A nanobody against a phasin from Bauldia litoralis

Our starting design is a nanobody of 113 residues, modelled against a largely helical site on a phasin protein from Bauldia litoralis. Structures and outcomes here are computed rather than measured, so every verdict on binding is a prediction from a modelled interface.

The target sequence, possibly one domain of the protein: MKDFDDFVADVLEGVKALAVGALKDYTQQLTTDAGSFLESTQEKVERWGNALAEGQLTAQEFSFLMKSQKDLAILASLAAAGITAARLKRLRDDLMELIIGRAIGFFAPGG

The starting nanobody: EVQLVESGGGVVQPGGSLRLSCVASRIVIRILKMAWYRQTPGNQRDWLATITRSSKTEYADSVKGRFTVSRDNAKNTVYLQMNSLRPEDTALYYCRDEILDYWGQGTLVTVSS

Predicted starting complex, target first:
């Protein structure tokens, strides 16, 4: 059985890789926003992750479903810290790709 | 800057109890896995207990049944309730963020008759 707490921890470990260069000082905000997204979407991510693990979704279908989640568009902690709208858009896309990649590896590791 | 500040240490007799607190600032612990460690002079820090974001807990055999870790996300605080204290529990106690690897400064617990 896959533990969602472990998945969240795995994603947050990966967030360190996004917080490089000019973004290093925002690691805490990025971590908070990523965790908040995962909490708000937990039921969906677990349901779709289990479907992926059971072969009922392809990785492409899983990715499509995840990208349709608009809640990640709200990076409240980063926005409050003064990150520009253009950078927020870019970070949102990068964070979504990170989450999807980690989820595929976590829920369906045979691939 | 991120800070984890432990408090609640002190001197207590064997068999006594203490409750340690770890208050976090400039980091939100709600989504983090948090842990308690302790250290005696000349030794490595020993893991004692872990609490996940959903409050699932795990304990080292040496403290299982005597120590309880808990969290209060509204206060951004983690606790360690220590019961049935023994002289070998004398140590500097540390709080740690297991995800981003921040450590507190420690709080001293002395168990002596």
């Amino acid at each position: 059985m896959k533990d969602f707490d472990d998945f969240v921890a795995d994603v947050l470990e990966g967030v360190k890789a996004l917080a490089v260069g000019a973004l290093k000082d925002y690691t805490q905000q990025l971590t908070t926003d990523a965790g908040s997204f995962l909490e708000s979407t937990q039921e969906k991510v677990e349901r779709w992750g289990n479907a992926l693990a059971e072969g009922q979704l392809t990785a492409q279908e899983f990715s499509f479903l995840m990208k349709s989640q608009k809640d990640l568009a709200i990076l409240a902690s980063l926005a409050a810290a003064g990150i520009t709208a253009a950078r927020l858009k870019r970070l949102r896309d990068d964070l979504m790709e990170l989450i999807i990649g980690r989820a595929i590896g976590f829920f369906a590791p045979g691939g | 800057e991120v800070q984890l500040v432990e408090s609640g240490g002190g001197v207590v007799q064997p068999g006594g109890s203490l409750r340690l607190s770890c208050v976090a600032s400039r980091i939100v612990i709600r989504i983090l896995k948090m842990a308690w460690y302790r250290q005696t002079p000349g030794n490595q820090r020993d893991w004692l207990a872990t609490i996940t974001r959903s409050s699932k807990t795990e304990y080292a055999d040496s403290v299982k049944g005597r120590f309880t870790v808990s969290r209060d996300n509204a206060k951004n605080t983690v606790y360690l309730q220590m019961n049935s204290l023994r002289p070998e529990d004398t140590a500097l106690y540390y709080c740690r963020d297991e995800i981003l690897d921040y450590w507190g400064q420690g709080t001293l617990v002395t168990v002596s008759s």

Numbering runs sequentially along each chain, not by an antibody scheme. All three binding loops meet the target. CDR1 lies along the target's Thr31 to Glu39, and CDR2 faces its acidic Asp3 and Asp5. CDR3 reaches the target's Ala9, Leu12 and Lys16, and joins the framework in touching its Gln28. Mutations are always in the nanobody. Each mutant is made from and compared with the working design, the best so far.

1. I31L, in CDR1, is predicted to be tolerated, leaving binding about the same. Isoleucine rests against the target's Thr31, Thr32 and Gly35, while leucine keeps Gly35 and exchanges the threonines for Glu39. This looks like an even trade, and we keep the starting design.

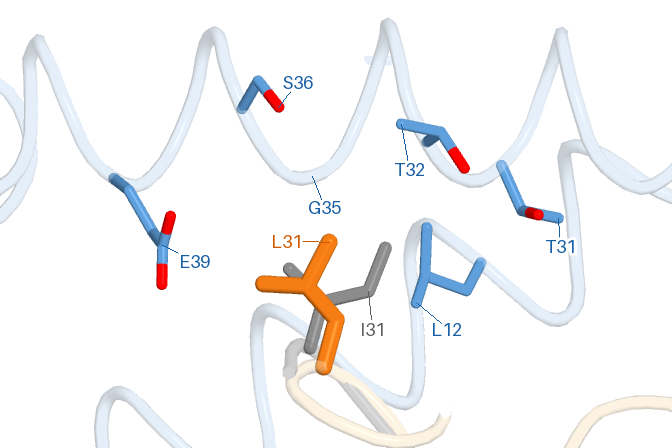
I31L near the target's Thr31, Thr32, Gly35 and Glu39, with the old side chain gray, the new one orange and target residues blue. These views use one predicted model apiece and draw its polar contacts as dashes; some don't hold up in repeat predictions, and the text doesn't count them.

2. With V28P, also in CDR1, predicted binding is essentially unchanged. Proline settles against the target's Thr32, which valine only grazes, and the binder's Ile27 reaches the target's Thr31. However, the binder's Arg53 loses its salt bridge to Glu39, perhaps cancelling those gains. The mutation is not kept.

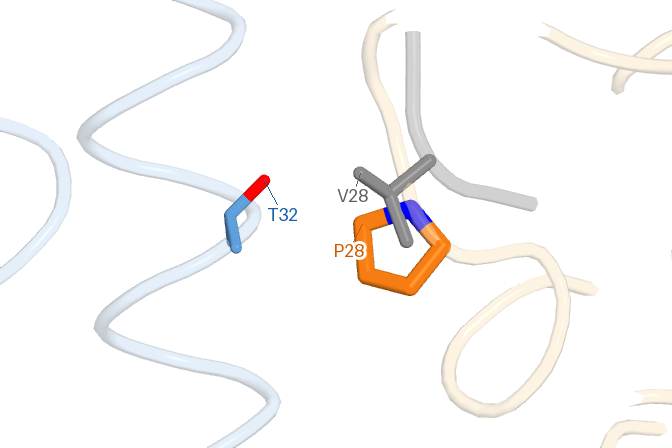
V28P beside the target's Thr32.

3. R53H, in CDR2, is predicted to weaken binding. Arginine lies against the target's Phe4 and Val8, forms salt bridges with Asp5 and Glu39, and hydrogen-bonds to Gln42. The histidine mutant cannot be placed reliably. Shorter and mostly uncharged, histidine probably cannot span those partners, and arginine stays.

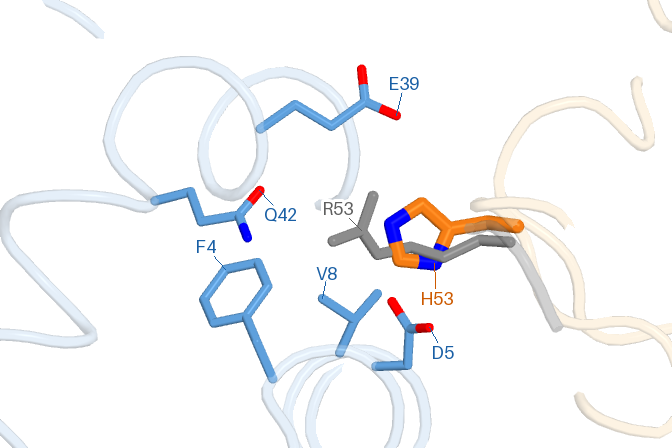
R53H among the target's Phe4, Asp5, Val8, Glu39 and Gln42.

4. S54D, next along CDR2, is predicted to be severely damaging. Serine hydrogen-bonds to the target's Asp5, and with aspartate the model finds no dependable arrangement. The likely trouble is that a hydrogen-bond donor gives way to a negative charge facing another negative charge. We keep serine.

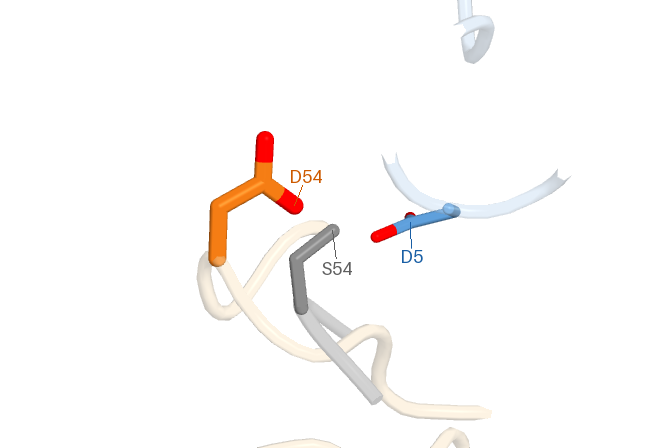
S54D beside the target's Asp5.

5. The CDR3 mutant I99K is expected to be a much weaker binder. Isoleucine nestles against the target's Ala9 and Leu12, with a backbone hydrogen bond to Lys16. The mutant's position is uncertain, but a charged lysine plausibly suits neither that nonpolar patch nor the target's nearby lysine. Isoleucine remains.

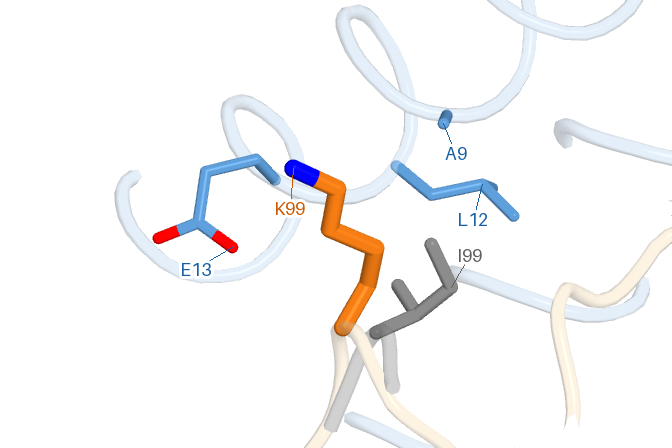
I99K near the target's Ala9, Leu12 and Glu13.

6. T52D, in CDR2, is far less likely to bind, by the model. Threonine both touches and hydrogen-bonds to the target's Asp5, whereas the mutant has no trustworthy placement. As at position 54, repulsion between acids is the natural reading. The starting design still stands.

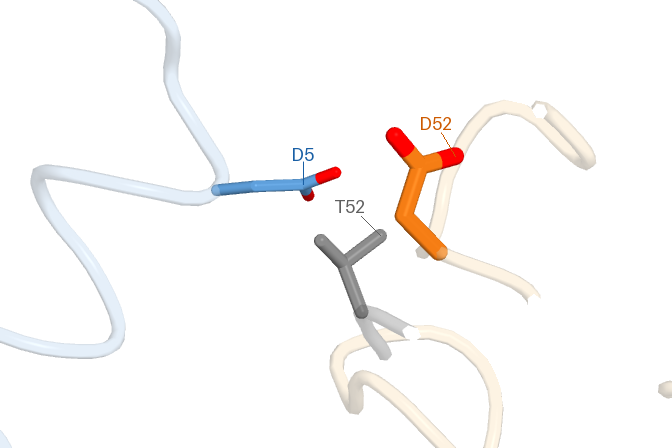
T52D beside the target's Asp5.

7. L32Y, in CDR1, is predicted to be advantageous. Leucine hardly reaches the target's Leu12 and Thr31. Tyrosine rests against both and hydrogen-bonds to Thr31 and Thr32, so a large ring with a hydroxyl seems to suit this partly nonpolar, partly polar surface. Elsewhere, the binder's Arg53 draws closer to Asp5, while its Arg30 loses a hydrogen bond to Ser36 and its Ile31 leaves the target's Thr31. This becomes the working design.

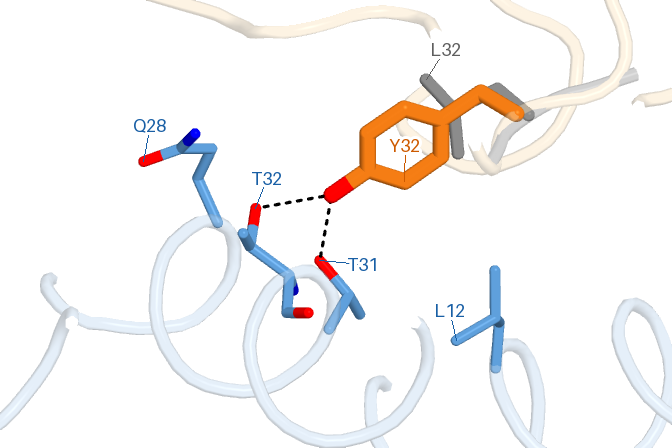
L32Y among the target's Leu12, Gln28, Thr31 and Thr32.

8. Y32R and I99V together are predicted to weaken binding greatly. The binder's Tyr32 and Ile99 both lean on the target's Leu12, and without them the complex cannot be modelled with confidence. Replacing a ring with a charge while shortening isoleucine may strip that patch of cover. We cannot divide the blame, and neither mutation is kept.

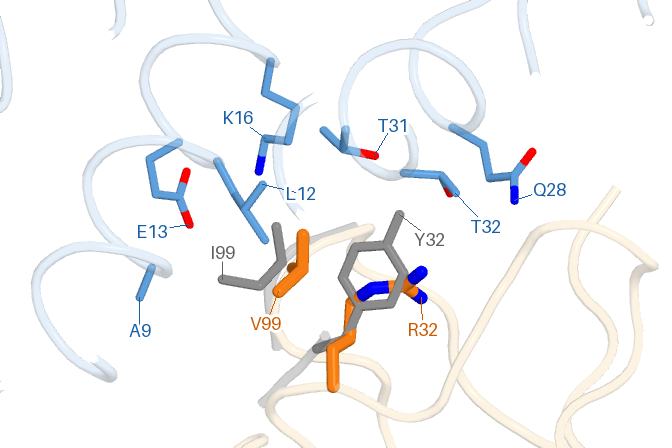
Y32R and I99V, laid onto the earlier design's pose, near the target's Ala9, Leu12, Thr31 and Thr32.

9. For R30Y with R53N, predicted binding is far weaker. In the working design both arginines form salt bridges to the target's Glu39, and Arg53 also engages Asp5, Val8 and Gln42. No reliable complex emerges for the mutant. Removing both positive charges from an acidic surface is a plausible cause, though their shares are unknown. Both arginines stay.

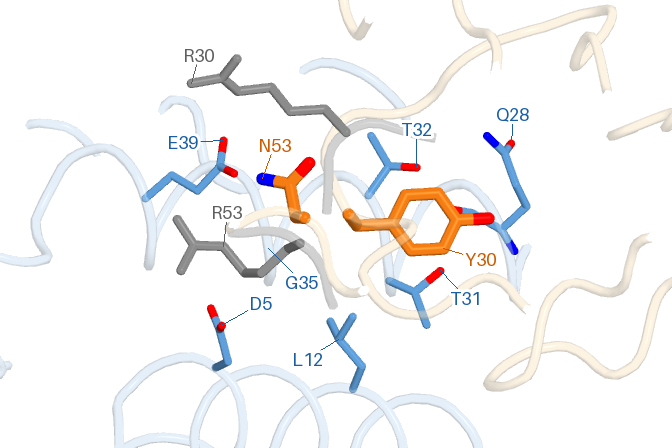
R30Y and R53N, laid onto the earlier design's pose, near the target's Asp5, Gly35 and Glu39.

10. V28P with L100M is expected to be a stronger binder. Proline meets the target's Thr32, where valine now has no consistent contact. In CDR3, flexible methionine keeps leucine's contacts with Lys16 and Gln28 and extends to Thr27 and Thr31. The binder's Arg30 regains its hydrogen bond to Ser36, while its Ile31 slips from Leu12 and Glu39. Proline alone made no difference earlier, but in another background, so the credit belongs to the pair. Both enter the working design.

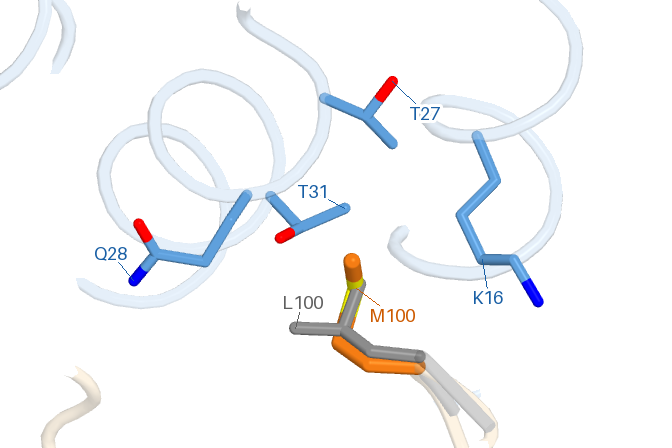
L100M among the target's Lys16, Thr27, Gln28 and Thr31.

11. I31L, made in this new background, is predicted to strengthen binding. Isoleucine touches the target's Thr32 and Gly35. Leucine keeps both and adds Ser36 and Glu39, although the binder's Arg30 again loses its bond to Ser36. What was a trade in the first mutant is now broader coverage, which suggests that the mutations adopted since have changed how leucine fits. We carry it forward.

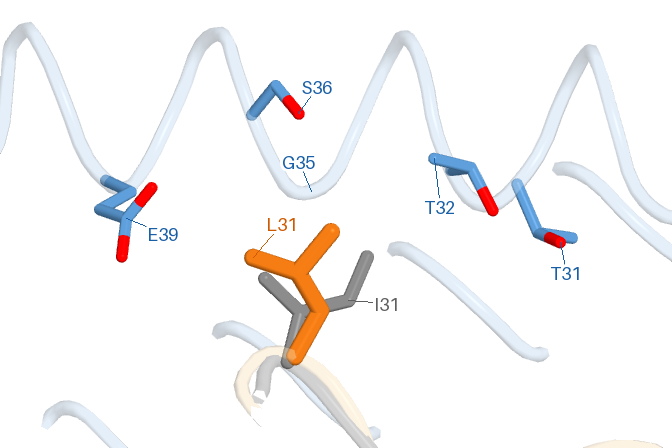
I31L along the target's Thr32, Gly35, Ser36 and Glu39.

12. T52S is predicted to be tolerated, with no clear change. Serine preserves threonine's hydrogen bond and close contact with the target's Asp5. Given the aspartate result, a small neutral hydroxyl seems to matter here, and the methyl group much less. The working design keeps threonine.

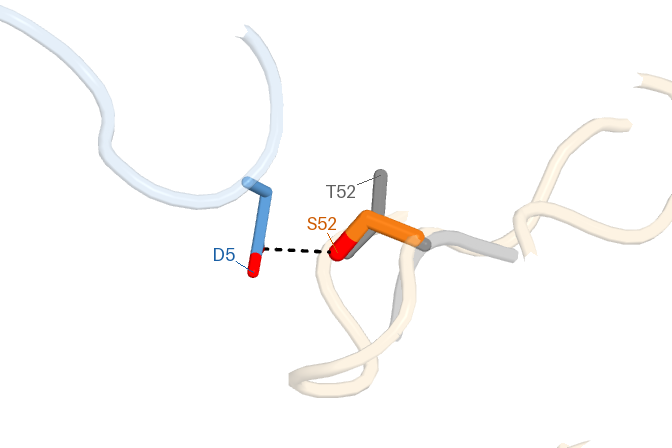
T52S beside the target's Asp5.

13. Y32L with M100F is predicted to be heavily damaging. Leucine holds no lasting contact, giving up tyrosine's hold on the target's Leu12, Thr31 and Thr32. Phenylalanine retains Lys16, Thr27 and Thr31 but loses Gln28. The binder's Ile27 also leaves Gln28 and its Leu31 leaves Ser36, though its Arg53 gains Phe4. Undoing the tyrosine probably contributes, but phenylalanine may too. Neither is adopted.

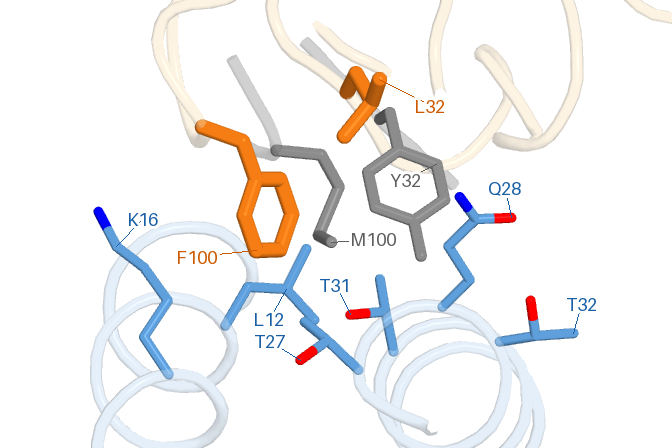
Y32L and M100F near the target's Leu12, Lys16, Thr27, Gln28, Thr31 and Thr32.

14. L31I with M100F is much less likely to bind, by the model. The mutant has no dependable placement to compare with leucine's run from the target's Thr32 to Glu39, or with methionine's reach. Isoleucine was accommodated in earlier designs, which casts suspicion on the rigid phenylalanine, though that is never tested alone. The working design stands.

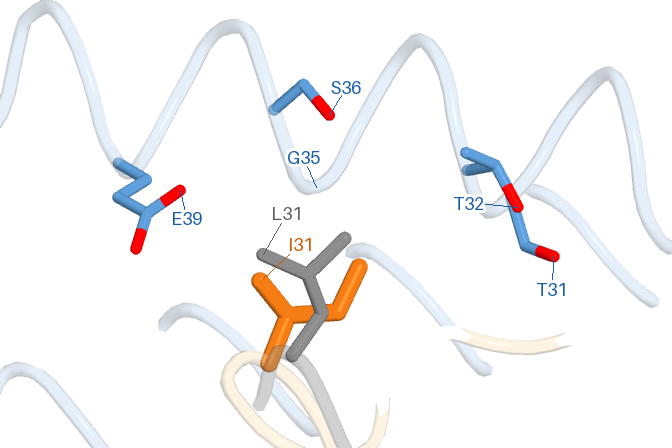
L31I along the target's Thr32, Gly35, Ser36 and Glu39.

15. With E98H, in CDR3, predicted binding is weaker. Both side chains only brush the target's Glu13, and the binder's Ile99 actually gains contact with that residue. The contacts do not explain this result. We keep glutamate.

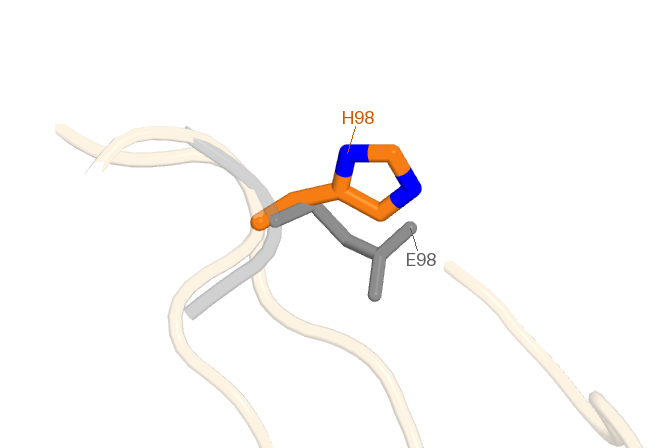
E98H, with no target residue close enough to be drawn.

16. Y32D with Y102F is expected to be a far weaker binder. The binder's Tyr32 is closely engaged with the target's Leu12, Thr31 and Thr32, while its Tyr102, in CDR3, now only skims Gln28. The mutant cannot be positioned with confidence. A short, charged aspartate seems a poor substitute for the engaged ring, but the pair alone cannot establish that. Both tyrosines stay.

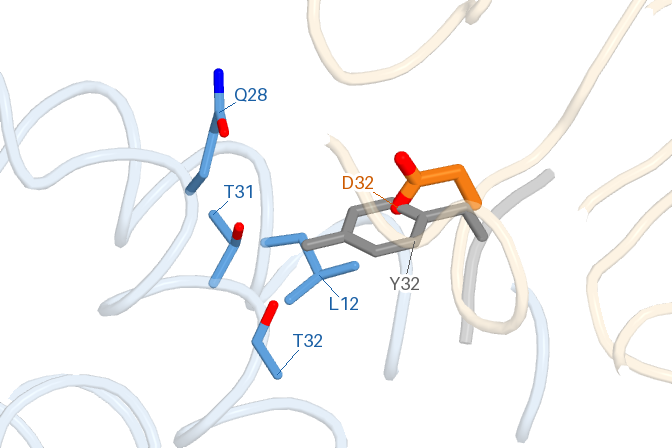
Y32D near the target's Leu12, Gln28, Thr31 and Thr32.

17. Y102F by itself leaves predicted binding about level. Either ring makes only glancing contact with the target's Gln28, so the hydroxyl appears dispensable in this background. That points to Y32D as the main cause of the previous loss. The working design is unchanged.

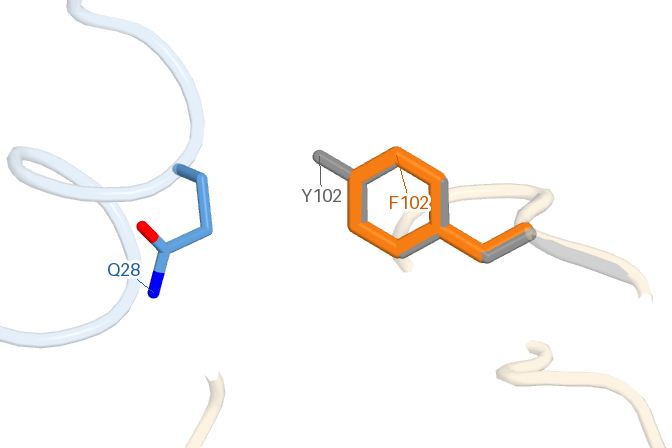
Y102F beside the target's Gln28.

18. D101E, in CDR3, is predicted to be tolerated, neither helping nor hurting. Aspartate and glutamate each form a salt bridge with the target's Lys16, whose flexible side chain can presumably accommodate either length. We retain aspartate.

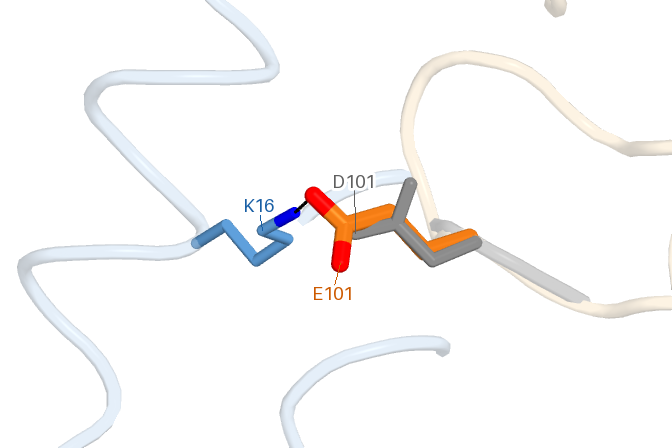
D101E beside the target's Lys16.

19. R30Y alone is predicted to weaken binding. Arginine lies against the target's Glu39 and forms a salt bridge with it, whereas tyrosine scarcely reaches Ser36 or Glu39. The binder's Arg53 picks up a bridge to Glu39 and contact with Phe4 while easing away from Asp5, apparently without making up the loss. Arginine stays.

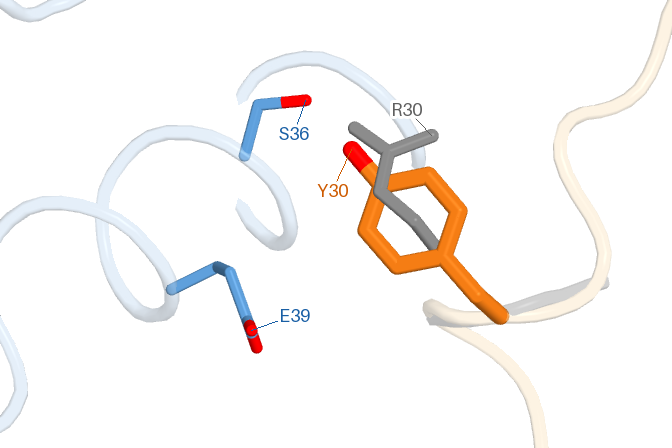
R30Y near the target's Ser36 and Glu39.

The best design overall is mutant 11, carrying V28P, I31L, L32Y and L100M. Its modelled interface is confident, and its predicted binding is far stronger than at the start.

Its sequence: EVQLVESGGGVVQPGGSLRLSCVASRIPIRLYKMAWYRQTPGNQRDWLATITRSSKTEYADSVKGRFTVSRDNAKNTVYLQMNSLRPEDTALYYCRDEIMDYWGQGTLVTVSS

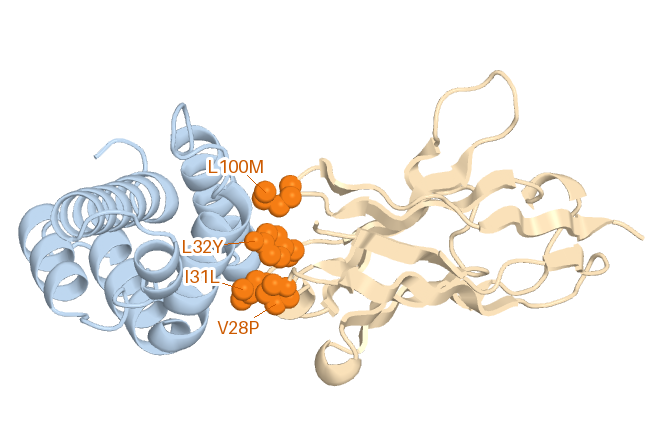
The whole final complex, with the target pale blue, the binder pale orange and side chains that differ from the start as orange spheres.

So what does this target want? At its acidic patches, the predictions favor positive charges and hydrogen-bond donors: the binder's Arg30 at Glu39, and its long Arg53 spanning Asp5, Val8 and Gln42. Small hydroxyl side chains at binder positions 52 and 54 suit the target's Asp5, and the binder's Lys56 pairs with Asp3, though it is never varied.

Across the target's Ala9 and Leu12 and its helix from Thr27 to Glu39, the predictions favor close-fitting, uncharged side chains. The binder's Tyr32 supplies both a ring and hydrogen bonds, Ile99 covers the nonpolar patch, Pro28 and Met100 help as a pair, and Leu31 helps once the other mutations are present. Either acid at binder position 101 can meet the target's Lys16, and position 102 accepts tyrosine or phenylalanine.

The predictions argue against acids facing the target's Asp5, against giving up the binder's Arg30, Arg53 or Tyr32, and against lysine at 99 or histidine at 98. Phenylalanine at 100 is suspect too, although that evidence comes only from paired mutations.